# Reading a nanobody interface on a YbjN domain protein

The surface we are looking at is a stretch of beta strands and neighbouring loops on a YbjN domain-containing protein from Bacteroidota. It mixes aliphatic and aromatic side chains with polar ones, and our binder, a nanobody, lies across it. All the structures and effects you will see come from computation, with no experiment behind them.

Here is the target: MKKYILVPILLLVMGSVFAQTKPKPTVKKAVPELQKLFTGSGLPYKMVNDSVAVIPYEGENIASYQVIVQKISDLYIVYTNLTEALPGKIDDTKYKFLLQQNDYFDVVKIGMSADDNTVYVRADVYKAGITTALLARIIKQVANVTNIIGGDLK

And here is the starting nanobody: EVQLVESGGGLVQPGGSLRLSCAASGRTSGILSMGWFRQAPGQEREFVALILWLVGVADYSDSAKGRFTISRDNAKNTVYLQMNSLKPEDTGVYFCAADDLDLSDNSYWGQGTQVTVSS

A model of the two together, with the target as the first chain:
Amino acid sequence: MKKYILVPILLLVMGSVFAQTKPKPTVKKAVPELQKLFTGSGLPYKMVNDSVAVIPYEGENIASYQVIVQKISDLYIVYTNLTEALPGKIDDTKYKFLLQQNDYFDVVKIGMSADDNTVYVRADVYKAGITTALLARIIKQVANVTNIIGGDLK
Amino acid sequence: EVQLVESGGGLVQPGGSLRLSCAASGRTSGILSMGWFRQAPGQEREFVALILWLVGVADYSDSAKGRFTISRDNAKNTVYLQMNSLKPEDTGVYFCAADDLDLSDNSYWGQGTQVTVSS
């Protein structure tokens, strides 16, 4: 008698963490809430899943980086990984300078993961009342601050 | 490819506590979030908790809020679930999951760890 090997699922659990755990339907798939905010924005976005979008950027100071938008709870978190965008350029001699930069930028903050000192540029936006125009503006602000800081840290 | 390995499950009395761990290995540089799901026999897998990898923002199901805490250790590529005030309805297999920048419309999953809350 042959024994069947059960392969753990990996299937349609798409959106499980951000959107839902629910199996996704055999019926027409609804456009994700986050994706609707990009319609008409003119941004070259890509949906990673129902709750995550990425927007590639090329800057004068940082040739290639991405802005990530993640839906979580009642927020959209808009951020870049500055440490990854500037490998080897950020150490403890830069932390005071980076903290002081928050005095010059509206809406956007430069922060550091308490866990591993990874530096990010970030803005949090409530989902309630968000519009395509507001989200697009914030994405561009996060990207712009990231590139400016890239120039300052060269 | 990312591999996820859960640990820390077991048998505990109602009101007790457990701490689950999930270690990620392989090509982990693209991880965007990690989280926990659970499945009771005959039931669909349900969301428990999630944490964003870089920025550390967490979210919880209604049943987990106030009792469970998710945390991460990026240096060890590990996420934890501290479960307090456990109830019989928390019984099930707890699965770790990860969303990844390069794995569009899909997630990595672990094999699961059994949690049993019973007197």

Numbering runs sequentially along each chain, with no antibody scheme. At the outset, binder CDR2 covers the region around target I72 and Y79, CDR1 reaches target V52 and Q70, and CDR3 meets target V48 and N49. Framework R72 and N74 lie against target S113, D115 and D116.

Mutations are always in the binder. Each candidate is made from, and compared with, the best design so far, which we call the parent.

## 1. L103G

Note that L103G is expected to weaken the complex. This CDR3 position only grazes target V48, as leucine or as glycine. The pose shifts, though, and binder S104 and D105 lose their hydrogen bonds to the V48 backbone, as does binder L32 to target Q70. Glycine may leave the loop too flexible.

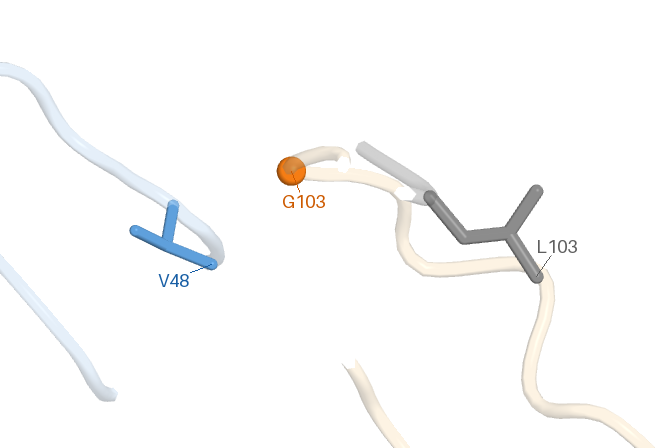
L103G beside target V48, with the old side chain gray, the new one orange and target residues blue. Dashes in these pictures mark polar contacts in a single prediction; only those that persist from model to model count as bonds in the text.

## 2. L50I/L52F/D59Y/S104G

Adding L50I/L52F/D59Y/S104G should make binding far weaker. In the parent, L52 packs against target Q70, I72 and I77, while D59 and S104 hydrogen-bond to the backbone at target S73 and V48. The candidate has no reliable pose. The new rings may crowd CDR2, but we cannot single out a culprit.

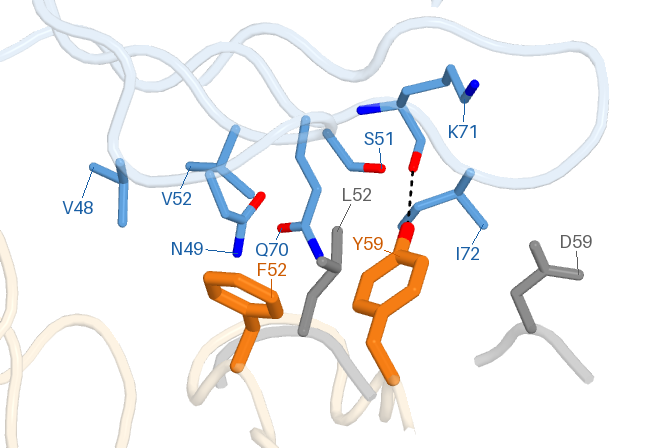
L52F and D59Y, shown with target residues including V52, Q70 and I72.

## 3. L101H

Here's what L101H does: it lowers predicted affinity. The CDR3 leucine brushes target V48, V54 and Q66, whereas histidine brushes only V48. As the pose moves, binder L32 gains packing on V48 and binder S104 loses its hydrogen bond. A polar ring probably suits these target valines less well.

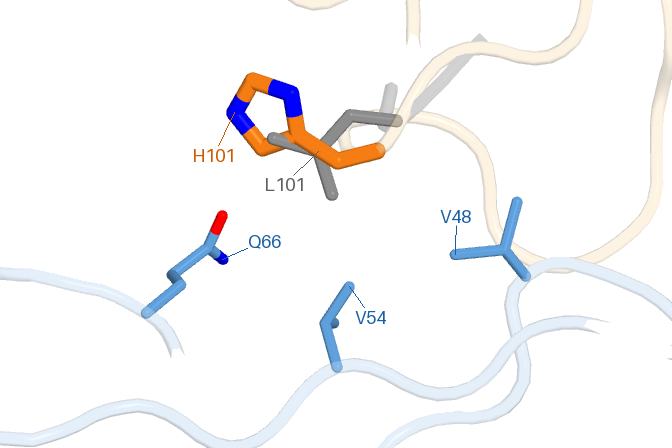
L101H with target V48, V54 and Q66.

## 4. L32D/D59P/N106L/S107F

As a result of L32D/D59P/N106L/S107F, predicted affinity falls sharply, and no dependable pose emerges. Binder N106 and S107 have no stable contacts to lose. However, aspartate puts a charge where L32 packs on target V52, and proline removes the side chain that bonds to target S73. Either could be costly.

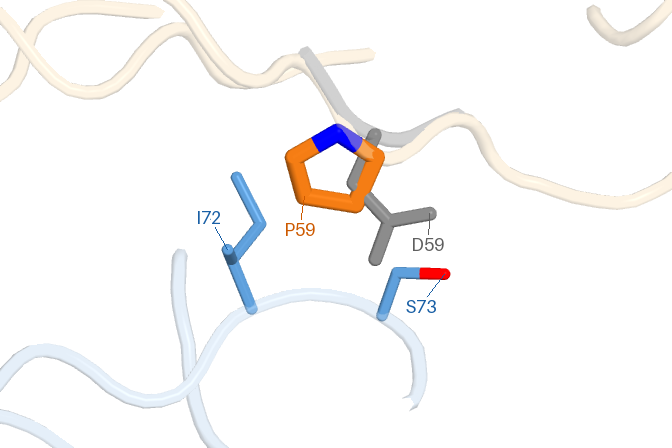
D59P laid onto the parent's pose, with target I72 and S73.

## 5. N106M

Note that N106M is expected to weaken the complex greatly. The asparagine holds no lasting contact with the target, yet with methionine the binder cannot be placed with confidence. The contacts do not explain this, although an effect on CDR3 shape is possible.

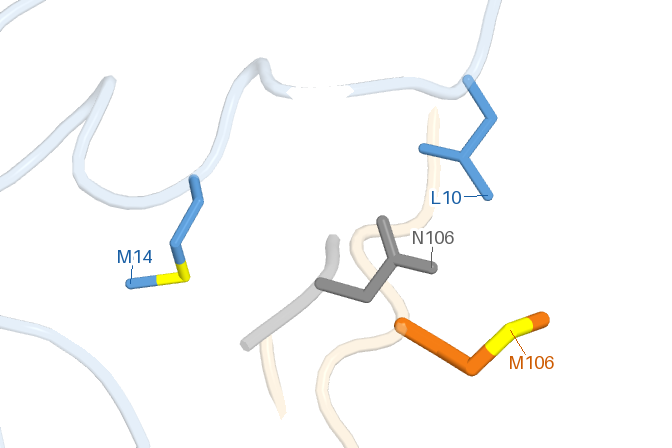
N106M laid onto the parent's pose, with target L10 and M14.

## 6. L52F/D105Y

Adding L52F/D105Y should make binding much weaker, and the pose becomes uncertain. Binder D105 pairs backbone to backbone with target V48, a bond tyrosine could in principle keep. Bulk may be the trouble, there or where L52 meets target I72 and I77, but neither mutation is tested alone.

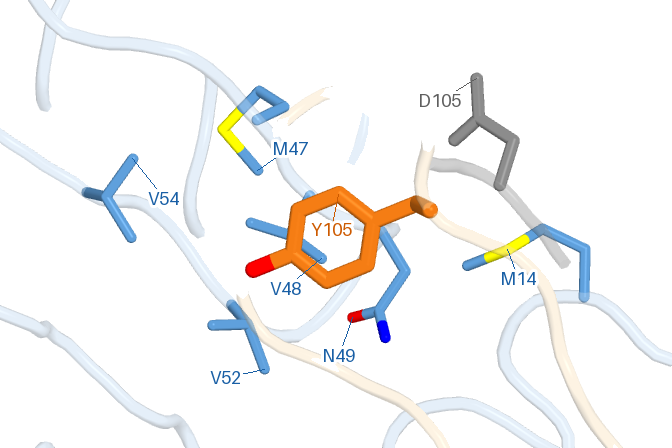
D105Y laid onto the parent's pose, with target residues including M47, V48 and N49.

## 7. L50R/L54K

Here's what L50R/L54K does: it cuts predicted affinity steeply, leaving no trustworthy pose. Binder L50 skims target I72, and L54 rests on target Y79, N81, T118 and Y120. Both mutations bring positive charge to uncharged surface, where shedding water would probably go unrewarded.

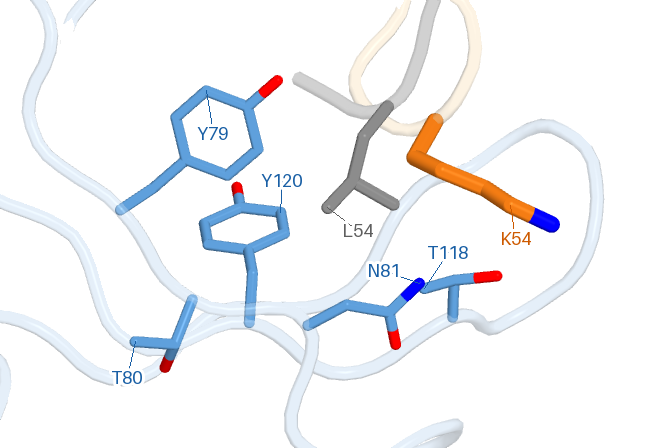
L54K with target Y79, N81, T118 and Y120.

## 8. V55W

As a result of V55W, predicted affinity drops a long way. The valine nestles against target Y79, Y120 and R122, and its backbone hydrogen-bonds to R122. Tryptophan gives no convincing pose, which suggests a space too tight for a large ring.

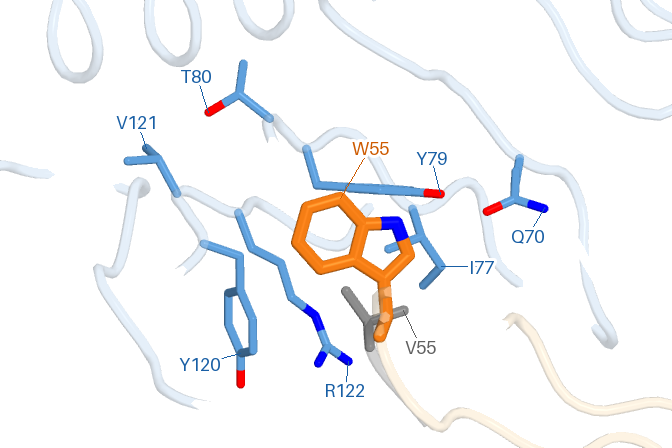
V55W laid onto the parent's pose, with target residues including Y79, Y120 and R122.

## 9. L101I

Note that L101I is expected to strengthen the complex. Where leucine only brushes target V48, V54 and Q66, isoleucine packs properly on V54. The pose shifts and binder S104 loses its hydrogen bond, just as with histidine, so the likelier difference is the fit of a branched, nonpolar side chain. This candidate becomes the parent.

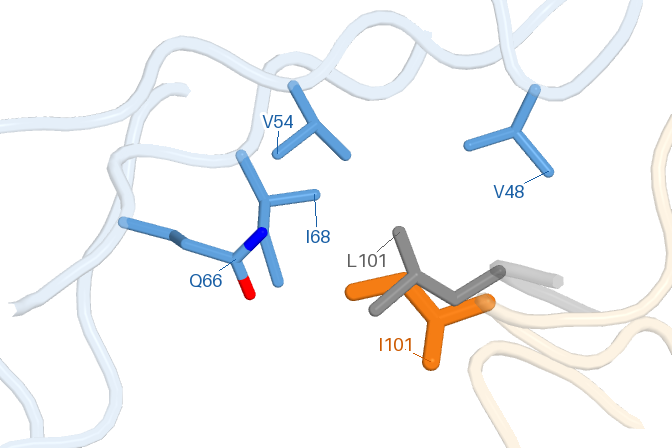
L101I with target V48, V54, Q66 and I68.

## 10. L52E

Adding L52E should make binding far weaker, and no credible pose remains. The leucine packs on target Q70, I72 and I77. Glutamate would press a carboxylate against those isoleucines, so we can infer that this spot prefers a hydrophobic partner.

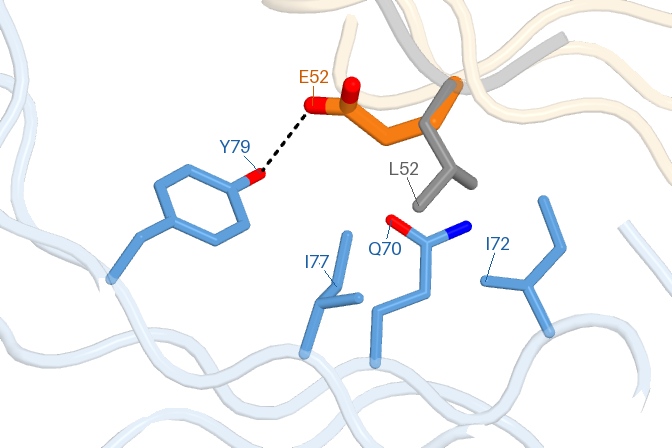
L52E with target Q70, I72, I77 and Y79.

## 11. S33I/G35L/L52Q/I101N

Here's what S33I/G35L/L52Q/I101N does: it greatly lowers predicted affinity, and the pose is unresolved. Polar amides replace the side chains that pack on target I72 and V54. Bulk also arrives at binder S33, which skims target Q70, and at G35, which has no regular contact. Any of these could contribute.

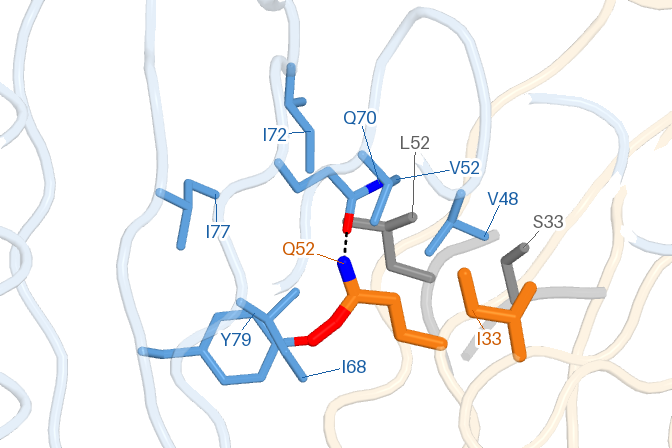
L52Q and S33I with target residues including V52, Q70, I72 and I77.

## 12. D105N

As a result of D105N, predicted affinity holds about level. Asparagine removes a negative charge near target D50 and keeps the backbone pairing with target V48, in a shifted pose. That repulsion apparently costs little, and the parent stays as it is.

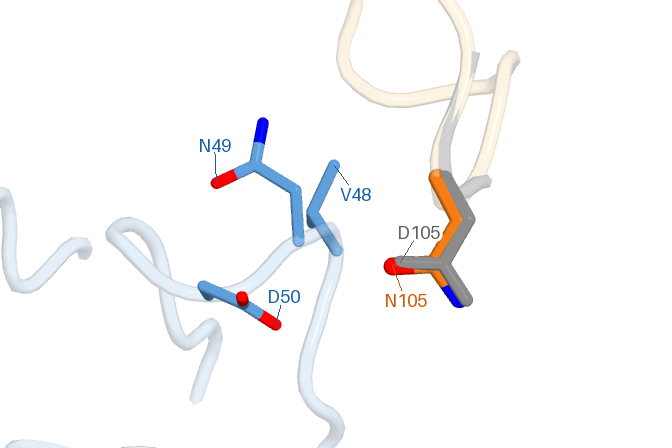
D105N with target V48, N49 and D50, the parent laid onto the new pose.

## 13. S33E/V55D/D99E/N106I

Note that S33E/V55D/D99E/N106I is expected to weaken the complex severely, with no firm pose. Aspartate puts a charge where V55 meets target Y79 and Y120, and nearby target R122 seems not to rescue it. But the candidate also lengthens D99, which bonds to target N49, and alters two peripheral positions, so the cause stays open.

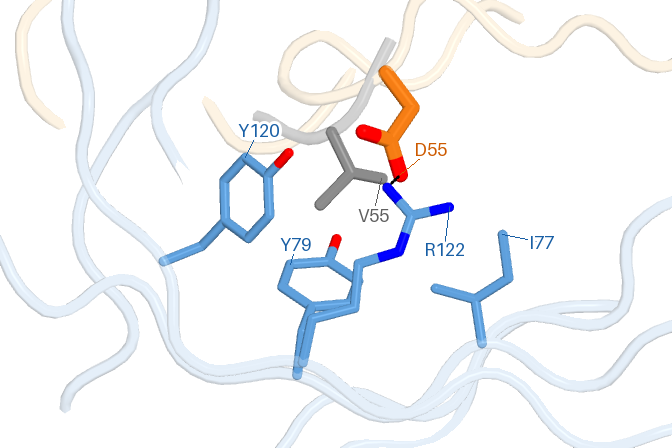
V55D with target I77, Y79, Y120 and R122.

## 14. L54I/S104T

Adding L54I/S104T should make binding tighter. The pose shifts, and isoleucine keeps the packing on target Y79 and N81 while giving up T118 and Y120. Threonine adds a faint touch on target K46 to those on M47 and V48. These contacts hardly explain the gain, though both new side chains are beta-branched and might steady their loops. We carry both forward.

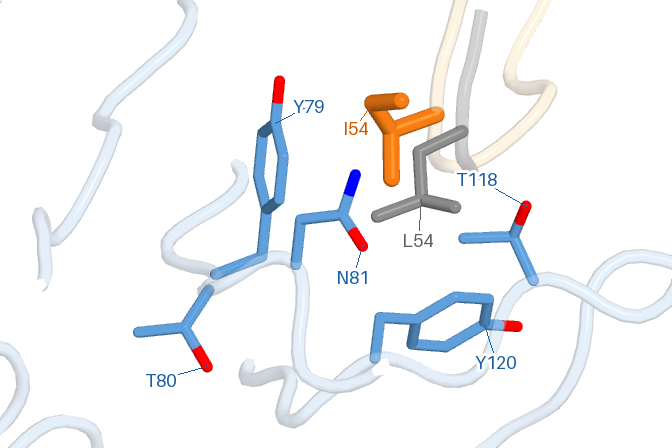
L54I with target Y79, N81, T118 and Y120.

## 15. G56K/V57A/D99T/D105N

Here's what G56K/V57A/D99T/D105N does: it raises predicted affinity. Glycine has no steady contact, but lysine forms a salt bridge with target D115, and its backbone bonds to target R122. N105 keeps its pairing with target V48 and removes the charge near target D50.

There are losses too as the pose moves. A57 only skims target I72 and I77, and T99 drops the hydrogen bond to target N49. Binder L32 lets go of target I68 and Q70, and binder L52 of target I77. The lysine is a plausible source of the gain, but it is not isolated. All four mutations enter the parent.

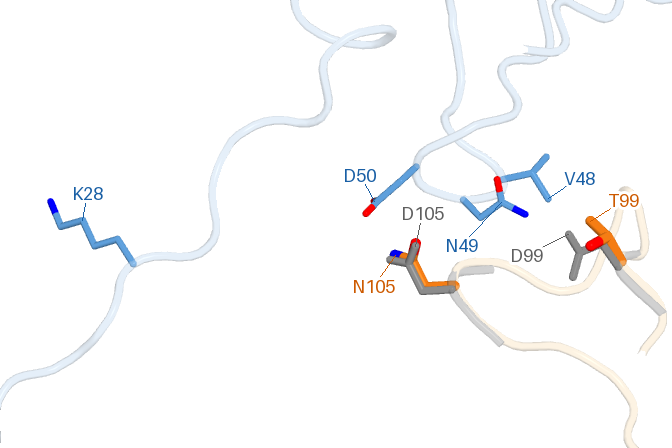
D105N and D99T with target K28, V48, N49 and D50.

## 16. A58P

As a result of A58P, predicted affinity decreases steeply. Alanine and proline both just graze target I72. Elsewhere, binder K56 loses its backbone bond to target R122 and binder N74 its packing on target D115. Proline may distort CDR2, and new contacts from binder I101 to target K46 and Q66 do not compensate.

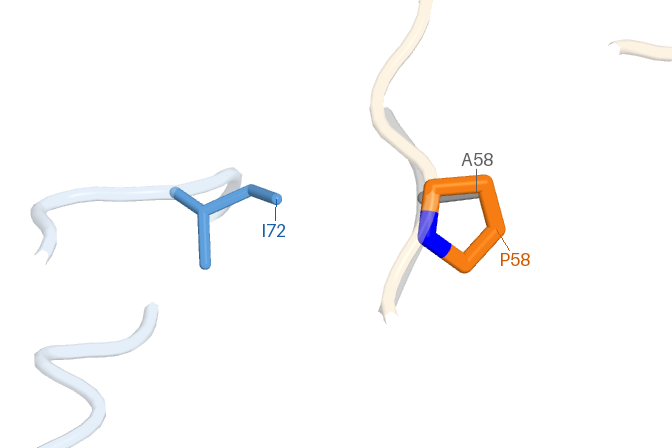
A58P beside target I72.

## 17. I54N/T104D

Note that I54N/T104D is expected to weaken the complex considerably. Asparagine trades packing on target Y79 and N81 for a hydrogen bond to N81, while aspartate loses the light touch on target K46. The lost nonpolar cover on Y79 is a likely cause, though the new charge may share the blame.

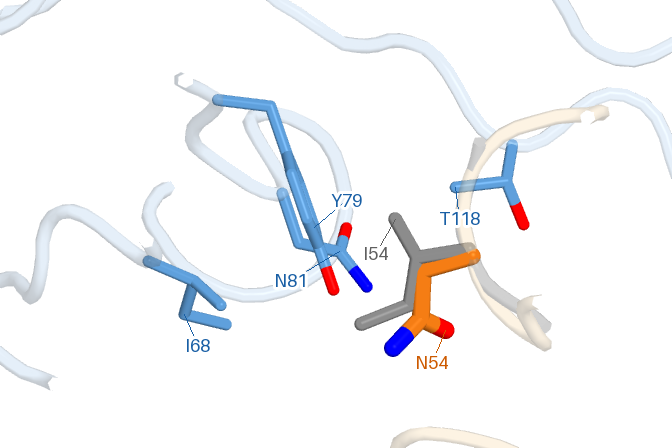
I54N with target I68, Y79, N81 and T118.

## 18. L50E/L52I/A58S/L103V

Adding L50E/L52I/A58S/L103V should make binding much weaker. Yet I52 extends its packing to target I77 and Y79, binder S33 bonds to target Q70, and binder I54 reaches target T118 and Y120. S58 and V103 remain marginal. On the other side, I54 leaves target N81, binder K56 loses its bond to target R122, and E50 sets a charge beside target I72. Those costs may outweigh the added packing.

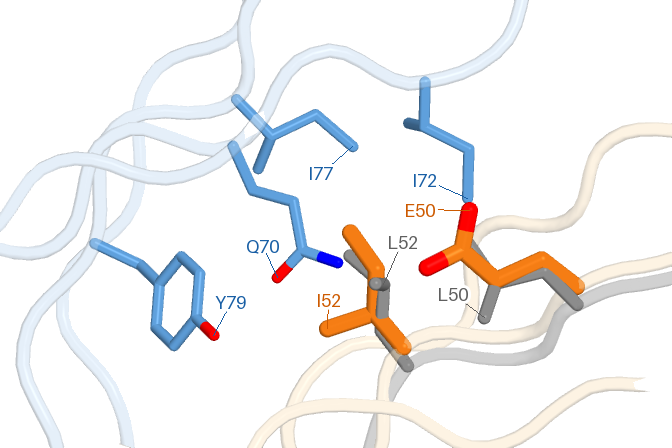
L52I and L50E with target Q70, I72, I77 and Y79.

## What this target wants

The best design overall is candidate 15, which carries L54I/G56K/V57A/D99T/L101I/S104T/D105N. Its modelled interface is confident, and it is predicted to bind far better than the starting nanobody.

Here is its sequence: EVQLVESGGGLVQPGGSLRLSCAASGRTSGILSMGWFRQAPGQEREFVALILWIVKAADYSDSAKGRFTISRDNAKNTVYLQMNSLKPEDTGVYFCAATDIDLTNNSYWGQGTQVTVSS

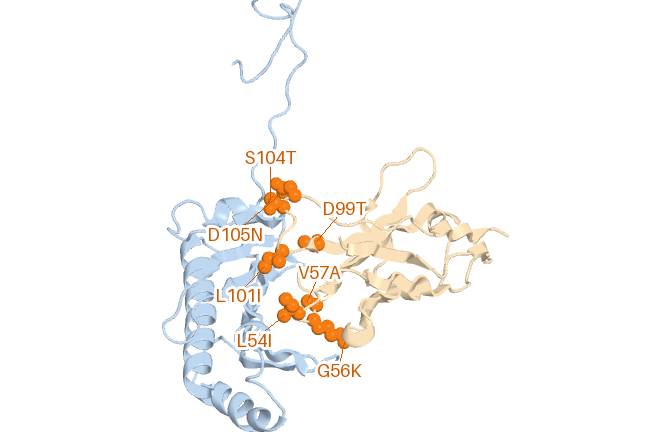
The final complex, with the target pale blue, the binder pale orange and side chains that differ from the start as orange spheres.

The predictions favor medium-sized aliphatic side chains at the core: binder L52 on target Q70 and I72, I54 on target Y79 and N81, and V55 against target Y79, Y120 and R122. In CDR3, they favor isoleucine at 101 on target V54.

Around that core, the favored design places its polar groups against specific partners. Binder K56 and R72 form salt bridges with target D115, binder N74 bonds to target D116, and binder D59 to the backbone of target S73. Backbone bonds run from binder K56 to target R122 and from binder N105 to target V48, and aspartate serves about as well at 105.

The predictions argue against charge at binder position 52, a large ring at 55 and histidine at 101. With less certainty, because other mutations come along, they also disfavor rings at 52 and polar or charged residues at 50, 54 and 55. Finally, they call for care even where contact is slight, since proline at 58, glycine at 103 and methionine at 106 each lower predicted affinity on their own.